Student: The target is BrxF, a P-loop-containing protein of the BREX-3 system from Chloroflexota: MHGSSIDETALDTAVSHFLASSPYHACLFLIHPEILRLKTAVSHLNRVYNWPTFSVGLELSQALLPIAPKQRSRQANRILPKLVKDYAPGPLLCADIDLLFEPSLSLDPLMLLRQISRQVTLVVGWPGTYQNGILAYAVPEHAHYRTWDSPDLCDHCLFPL

The starting design is a 70-residue minibinder: MIKKIGDEDLRLLKIIAFNYFKHLEEKLGRKLSKEEAKKKFKKLLKKYNFELDNFDETLDKFYEEFKKLQ

The two are predicted to dock like this:
Amino acid sequence: MHGSSIDETALDTAVSHFLASSPYHACLFLIHPEILRLKTAVSHLNRVYNWPTFSVGLELSQALLPIAPKQRSRQANRILPKLVKDYAPGPLLCADIDLLFEPSLSLDPLMLLRQISRQVTLVVGWPGTYQNGILAYAVPEHAHYRTWDSPDLCDHCLFPL
Amino acid sequence: MIKKIGDEDLRLLKIIAFNYFKHLEEKLGRKLSKEEAKKKFKKLLKKYNFELDNFDETLDKFYEEFKKLQ
């Protein structure tokens, strides 16, 4: 059939539970190390729920380009919430988030997304893993690999694909 | 005369190029040729008044790296 299948029923159920739980930080993380799997999941939700998709890599990088390199870290913290706010109340499907992990931007991607999710419901494609209470971005061999031990997220906010 | 490009500018430009090429291929439903990708990216950068010397070599590298990730 295809090389990046997902369990659409399980995904739809996870989304329903997330929305019903009404968390204060309304951010659902769809977690998988393979980008194509994340893209398939986001595309499914876009088709089924007609929710808009927002490419962080495309939108934020274009906004940062005219900004002097030394100011990009501080400006990224201000700009991303501003760009996403246009989609309030959501849900908004956030994809291509690798830029948030660039060391030169000095961001805390999890904290930033949680803070935005107070005003815009987010469903985020997260390229990484969630195992034994540890949320990871990327794989250990990756130059920007990063982990959060026991992240402060509700049970319904994390869904491994 | 020749503009200096810092490493952080080059990294950001590569990120823009990769996401833009991916976006274009999805919109068109087909792969981009090298010439098509370079032309489209140059047009995008003009919109932001961003100017590079030795731009073709840099774009060739971006395109070739993008193709390897496919």

How does it sit?

Tutor: Its first helix lays Leu12, Ile15 and Ile16 on a patch including the target's Ser61, Leu65 and Leu99. Binder Tyr48 and Phe50 also cover Leu65, and salt bridges reach target Lys39, Arg72, Asp96 and Glu102. All structures and binding changes here are computed, with none confirmed by measurement.

Student: I can only afford mutants that improve binding. Does Y48F qualify?

Tutor: No, predicted binding is flat. Without its hydroxyl, this second-helix ring still rests on target Gln62, though it leaves Leu65. The hydroxyl seems dispensable.

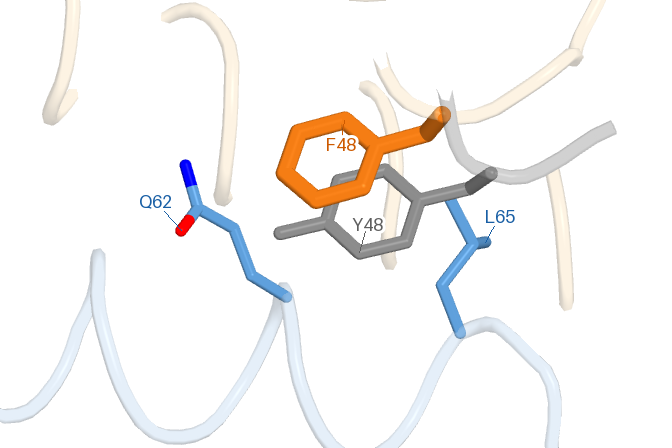
Y48F beside target Gln62 and Leu65, with the old side chain gray, the new one orange and target residues blue. The close-ups each come from a single predicted structure, whose polar contacts are dashed; the text follows the consensus of the predictions, so the two can differ.

Student: Is D9Q beneficial, detrimental or neutral?

Tutor: Neutral, as modelled. A first-helix salt bridge to target Arg72 becomes a hydrogen bond, so an uncharged polar partner apparently suffices.

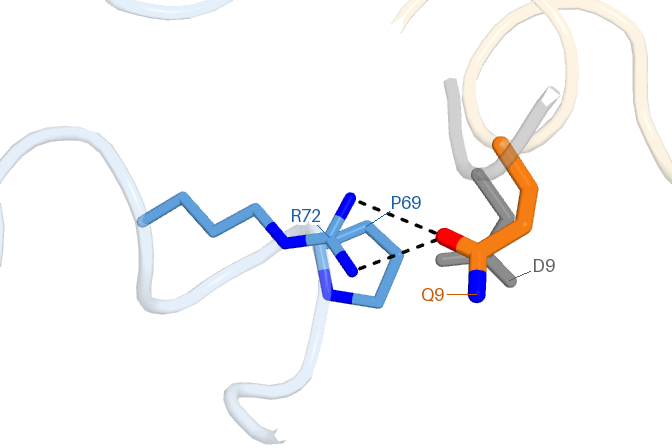
D9Q with target Pro69 and Arg72.

Student: Does E8D outperform the working design?

Tutor: It is predicted to be on par. The shorter acid keeps the contact with target Pro69, and a backbone hydrogen bond to Arg72 appears without evident benefit.

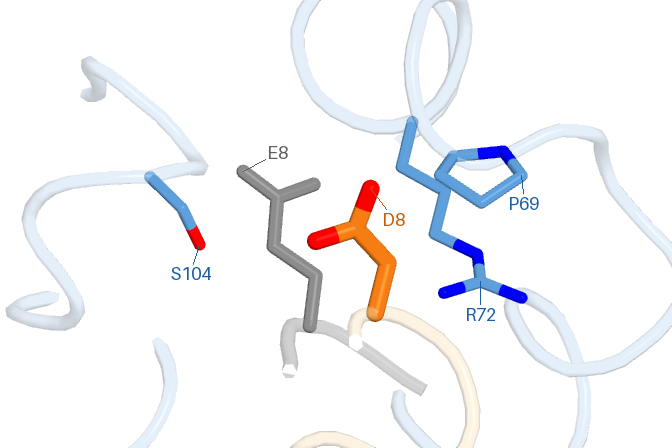
E8D with target Pro69, Arg72 and Ser104.

Student: Is L12D bad news for binding?

Tutor: Neither good nor bad, by prediction. Leucine nestles among target Ser61, Leu64, Leu65 and Arg72. Aspartate keeps only Arg72 but forms a salt bridge with it, perhaps offsetting the lost nonpolar contact.

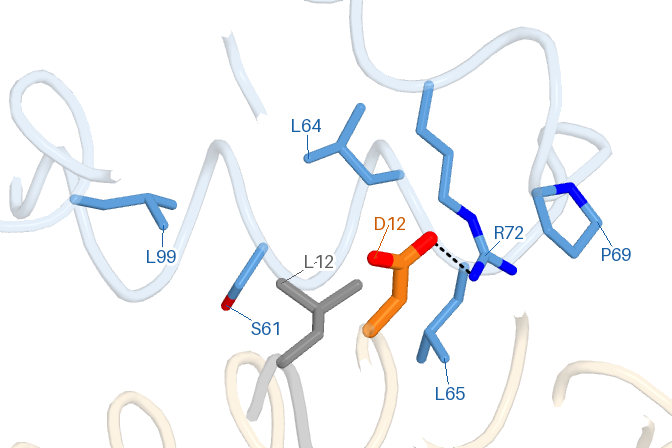
L12D with target Ser61, Leu64, Leu65 and Arg72.

Student: Would L12V bind more weakly or more strongly?

Tutor: More weakly, the prediction says, and no reliable binding arrangement emerges. Valine may lack both leucine's reach into the target patch and aspartate's compensating charge.

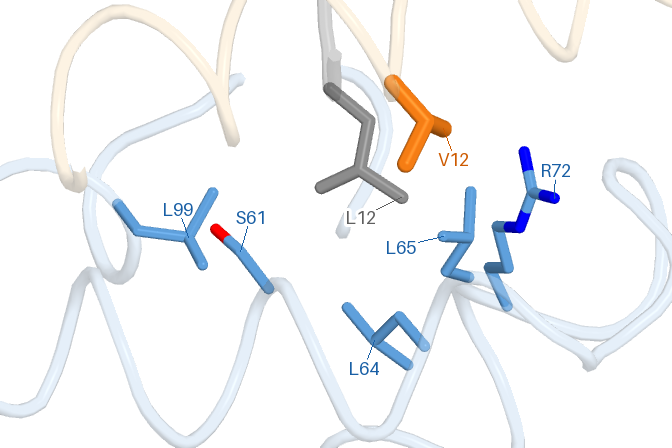
L12V with target Ser61, Leu64, Leu65 and Arg72.

Student: I'm thinking about L13Y/I15V/N19G/L45Q. Worth it?

Tutor: Probably not; binding is predicted to fall, with the binder's placement uncertain. The original residues touch target Leu65, Leu99, Glu102, Gly57 and Leu58. Glycine can also loosen a helix, but no single replacement can be blamed.

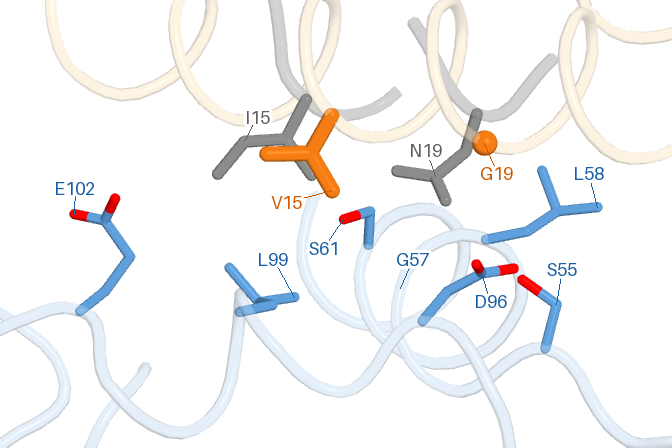
I15V/N19G with target Gly57, Leu58, Leu99 and Glu102.

Student: Does I15V alone earn a place in my budget?

Tutor: No, computed binding stays level. Valine only grazes target Leu99 and Glu102, where isoleucine sits snugly. That is tolerated, so I15V by itself doesn't account for the previous loss.

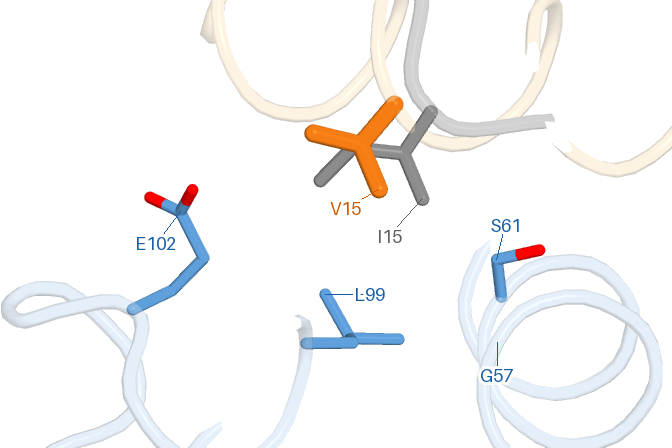
I15V with target Leu99 and Glu102.

Student: Which label fits L13E/N19T/E26K/L44Y?

Tutor: Detrimental, in the prediction, with no dependable complex to inspect. Binder Leu13 contacts target Leu65, and binder Glu26 pairs with target Lys39. A charge beside that leucine, or lysine facing lysine, could hurt, but neither is isolated.

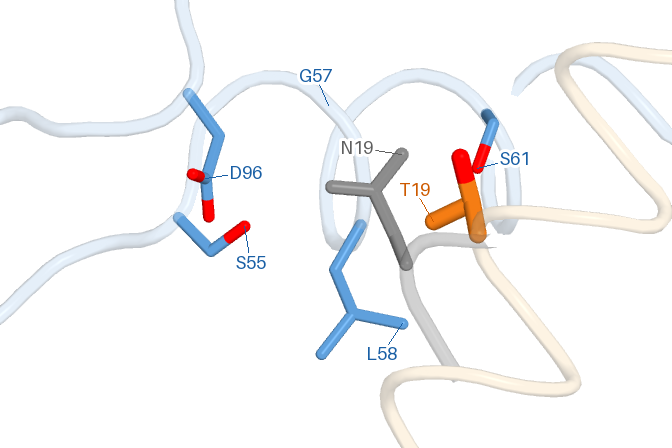
N19T with target Gly57, Leu58 and Asp96.

Student: Is it fair to say R11E beats the working design?

Tutor: No, they are modelled as comparable. A salt bridge with target Glu102 gives way to two neighboring negative charges. The contacts don't explain why that costs so little.

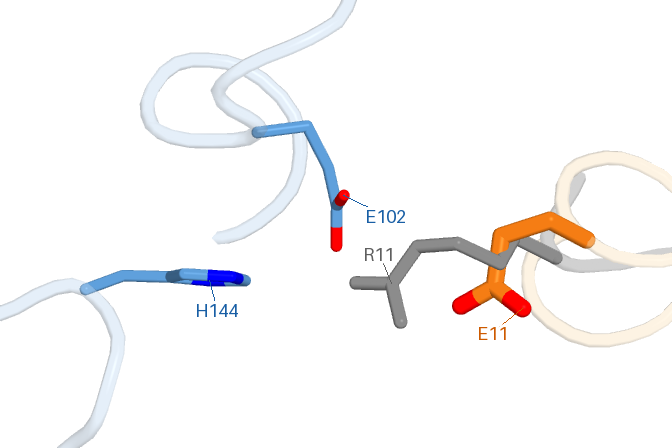
R11E with target Glu102 and His144.

Student: Does K22E/E36D/Y48F/F50Y spell trouble?

Tutor: No, it's good news: predicted binding improves, and this becomes the working design. In a binder loop, Tyr50 keeps phenylalanine's contact with target Leu65 and adds a hydrogen bond to its backbone. Binder Phe48 now covers target Leu65 and Pro66. Position 22 loses its salt bridge to target Asp96, and position 36 has no lasting contact before or after. The new hydrogen bond is a plausible contributor, but the four replacements share the credit.

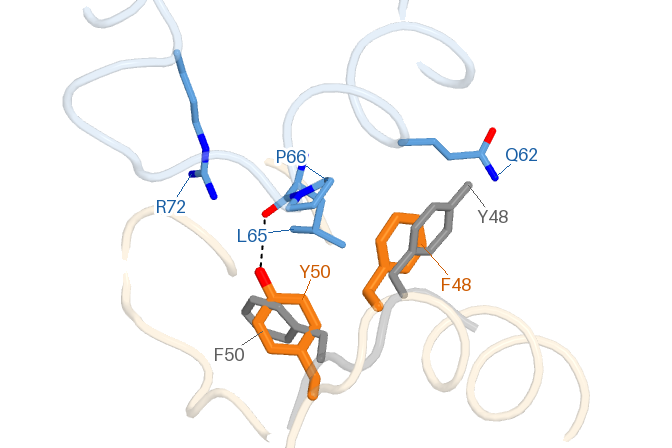
Y48F/F50Y with target Gln62, Leu65 and Pro66.

Student: Weaker or stronger with K3L/E8D/L13I/L45F?

Tutor: Weaker, going by the model. Binder position 3 loses its light touch on target Leu65 and Pro66, and Asp8 only brushes target Pro69. Binder Ile13 keeps contact with Leu65 and Phe45 gains it, so extra nonpolar contact is no guarantee. The cause is unclear.

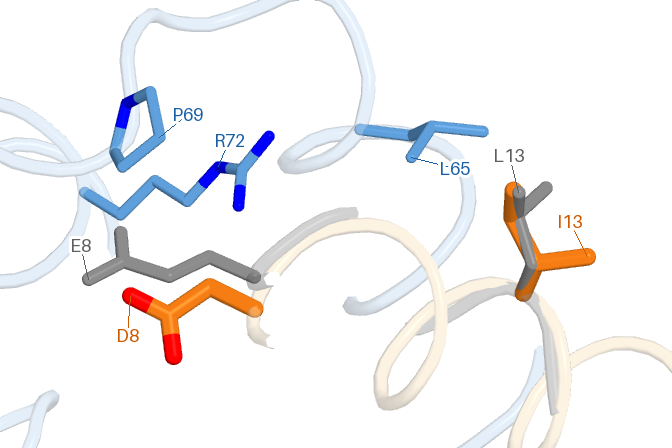
E8D/L13I with target Leu65, Pro69 and Arg72.

Student: Is L12A/N19W/F48L/Y50M worth trying?

Tutor: Probably not; a large drop is predicted, and the binder finds no convincing position. Three side chains around target Leu65 shrink or lose their rings, Tyr50's hydroxyl goes, and bulky tryptophan replaces the asparagine beside target Leu58. Any of these might contribute.

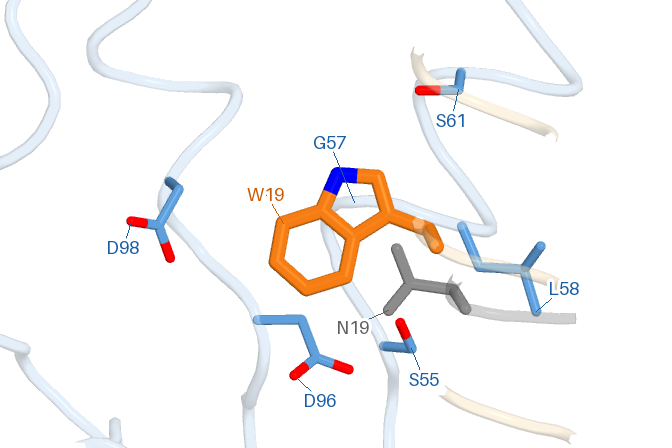
N19W with target Gly57, Leu58 and Asp96.

Student: Does E8S qualify as an improvement?

Tutor: It doesn't; expected binding is flat. Serine touches target Pro69 as glutamate does, suggesting that this spot needs neither length nor charge.

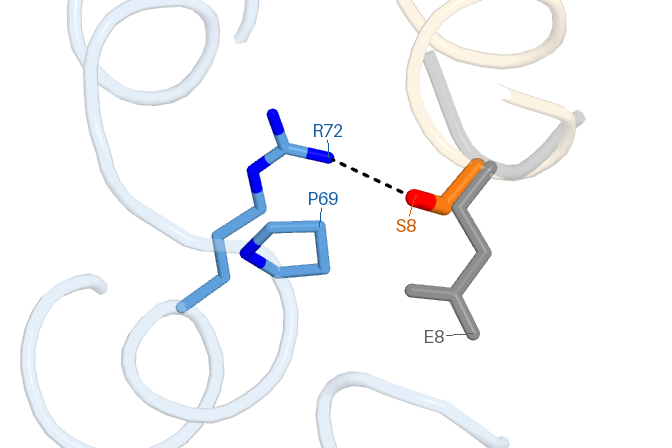
E8S with target Pro69 and Arg72.

Student: Choose a label for L44P.

Tutor: Neutral, as computed. Leucine here has no stable target contact, while proline meets target Leu65 and Pro66. Proline tends to disturb helices, and the binder shifts, losing Tyr50's hydrogen bond. Gain and loss may cancel.

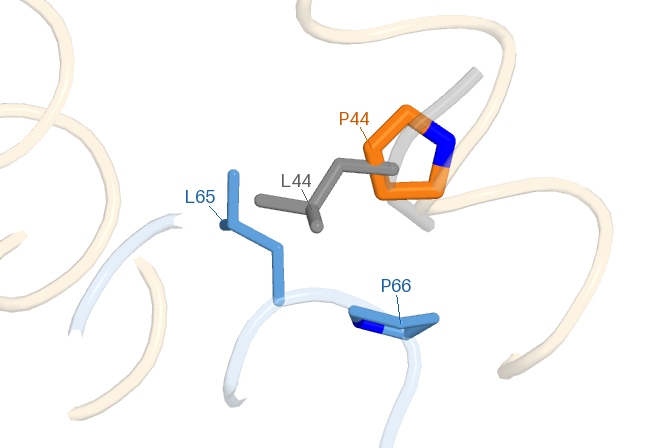
L44P with target Leu65 and Pro66, the old binder overlaid on the new pose.

Student: Does D9Y outdo the working design?

Tutor: No, it is predicted to do far worse, with no trustworthy placement. Aspartate touches target Leu65 and pairs with Arg72. Since glutamine is tolerated in the starting design, the ring's bulk is a likelier problem than lost charge alone.

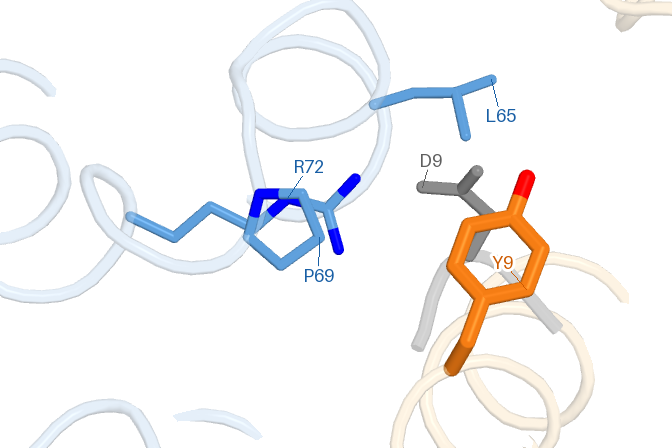
D9Y with target Leu65, Pro69 and Arg72.

Student: May I ask whether H23Q is bad news?

Tutor: It's very good news: predicted binding rises greatly, making this the working design. Histidine has no persistent contact by now, and glutamine merely skims target Leu58. Nearby, though, binder Asn19 gains a hydrogen bond to target Asp96, while binder Tyr20 settles on target Leu58 and hydrogen-bonds to Gln62. The benefit looks indirect, perhaps from better seating of this stretch of helix.

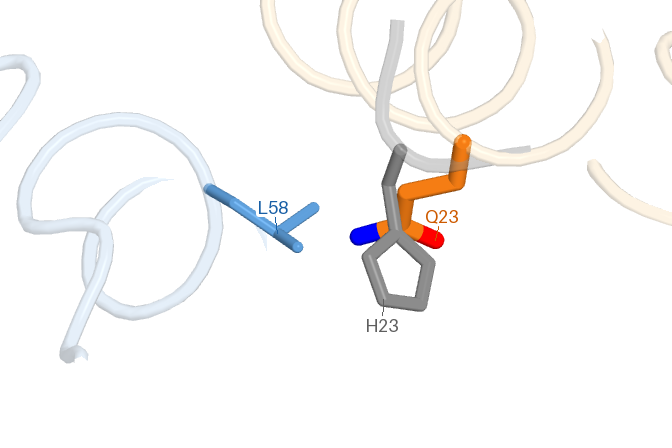
H23Q with target Leu58.

Student: Would N19H/E22K/Q23H/L59F be weaker or stronger?

Tutor: Much weaker, according to the prediction. Binder His19 lacks asparagine's hydrogen bonds to target Ser55 and Asp96. Binder Glu22 pairs with target Lys39 in the working design, whereas lysine puts like charges together. Histidine returns at 23 and binder Tyr20 loses its contacts; position 59 stays off the interface. The polar network appears to unravel, though the replacements' shares are unknown.

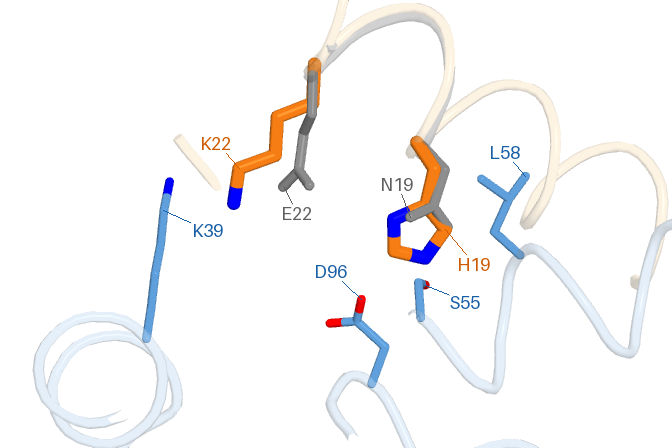
N19H/E22K with target Lys39, Ser55, Leu58 and Asp96.

Student: Which design is best overall?

Tutor: The one carrying K22E/H23Q/E36D/Y48F/F50Y, predicted to bind far better than the start, with a confidently modelled interface: MIKKIGDEDLRLLKIIAFNYFEQLEEKLGRKLSKEDAKKKFKKLLKKFNYELDNFDETLDKFYEEFKKLQ

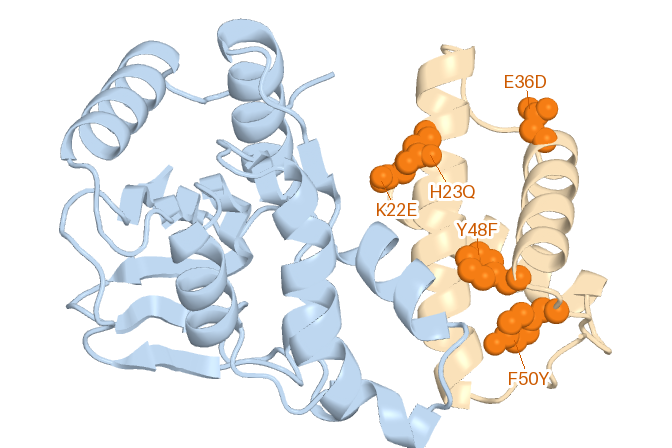
The final complex, with the target pale blue, the binder pale orange and side chains that differ from the start as orange spheres.

Student: What does this target want from a binder?

Tutor: The predictions favor nonpolar side chains at binder positions 12, 15 and 16, covering the target's Leu58, Leu65 and Leu99, with Phe48 and Tyr50 closing around Leu65. Around that core they favor polar partners: binder Asp9 for target Arg72, Asn19 for Ser55 and Asp96, Tyr20 for Gln62, and Glu22 for Lys39. Glutamine at 23 has the clearest individual support, while positions 8 and 11 tolerate the changes tried singly.

They argue against tyrosine at 9, valine at 12 and a return to histidine at 23. Replacing Asn19 also deserves caution: every mutant that does so fares worse, though always alongside other replacements.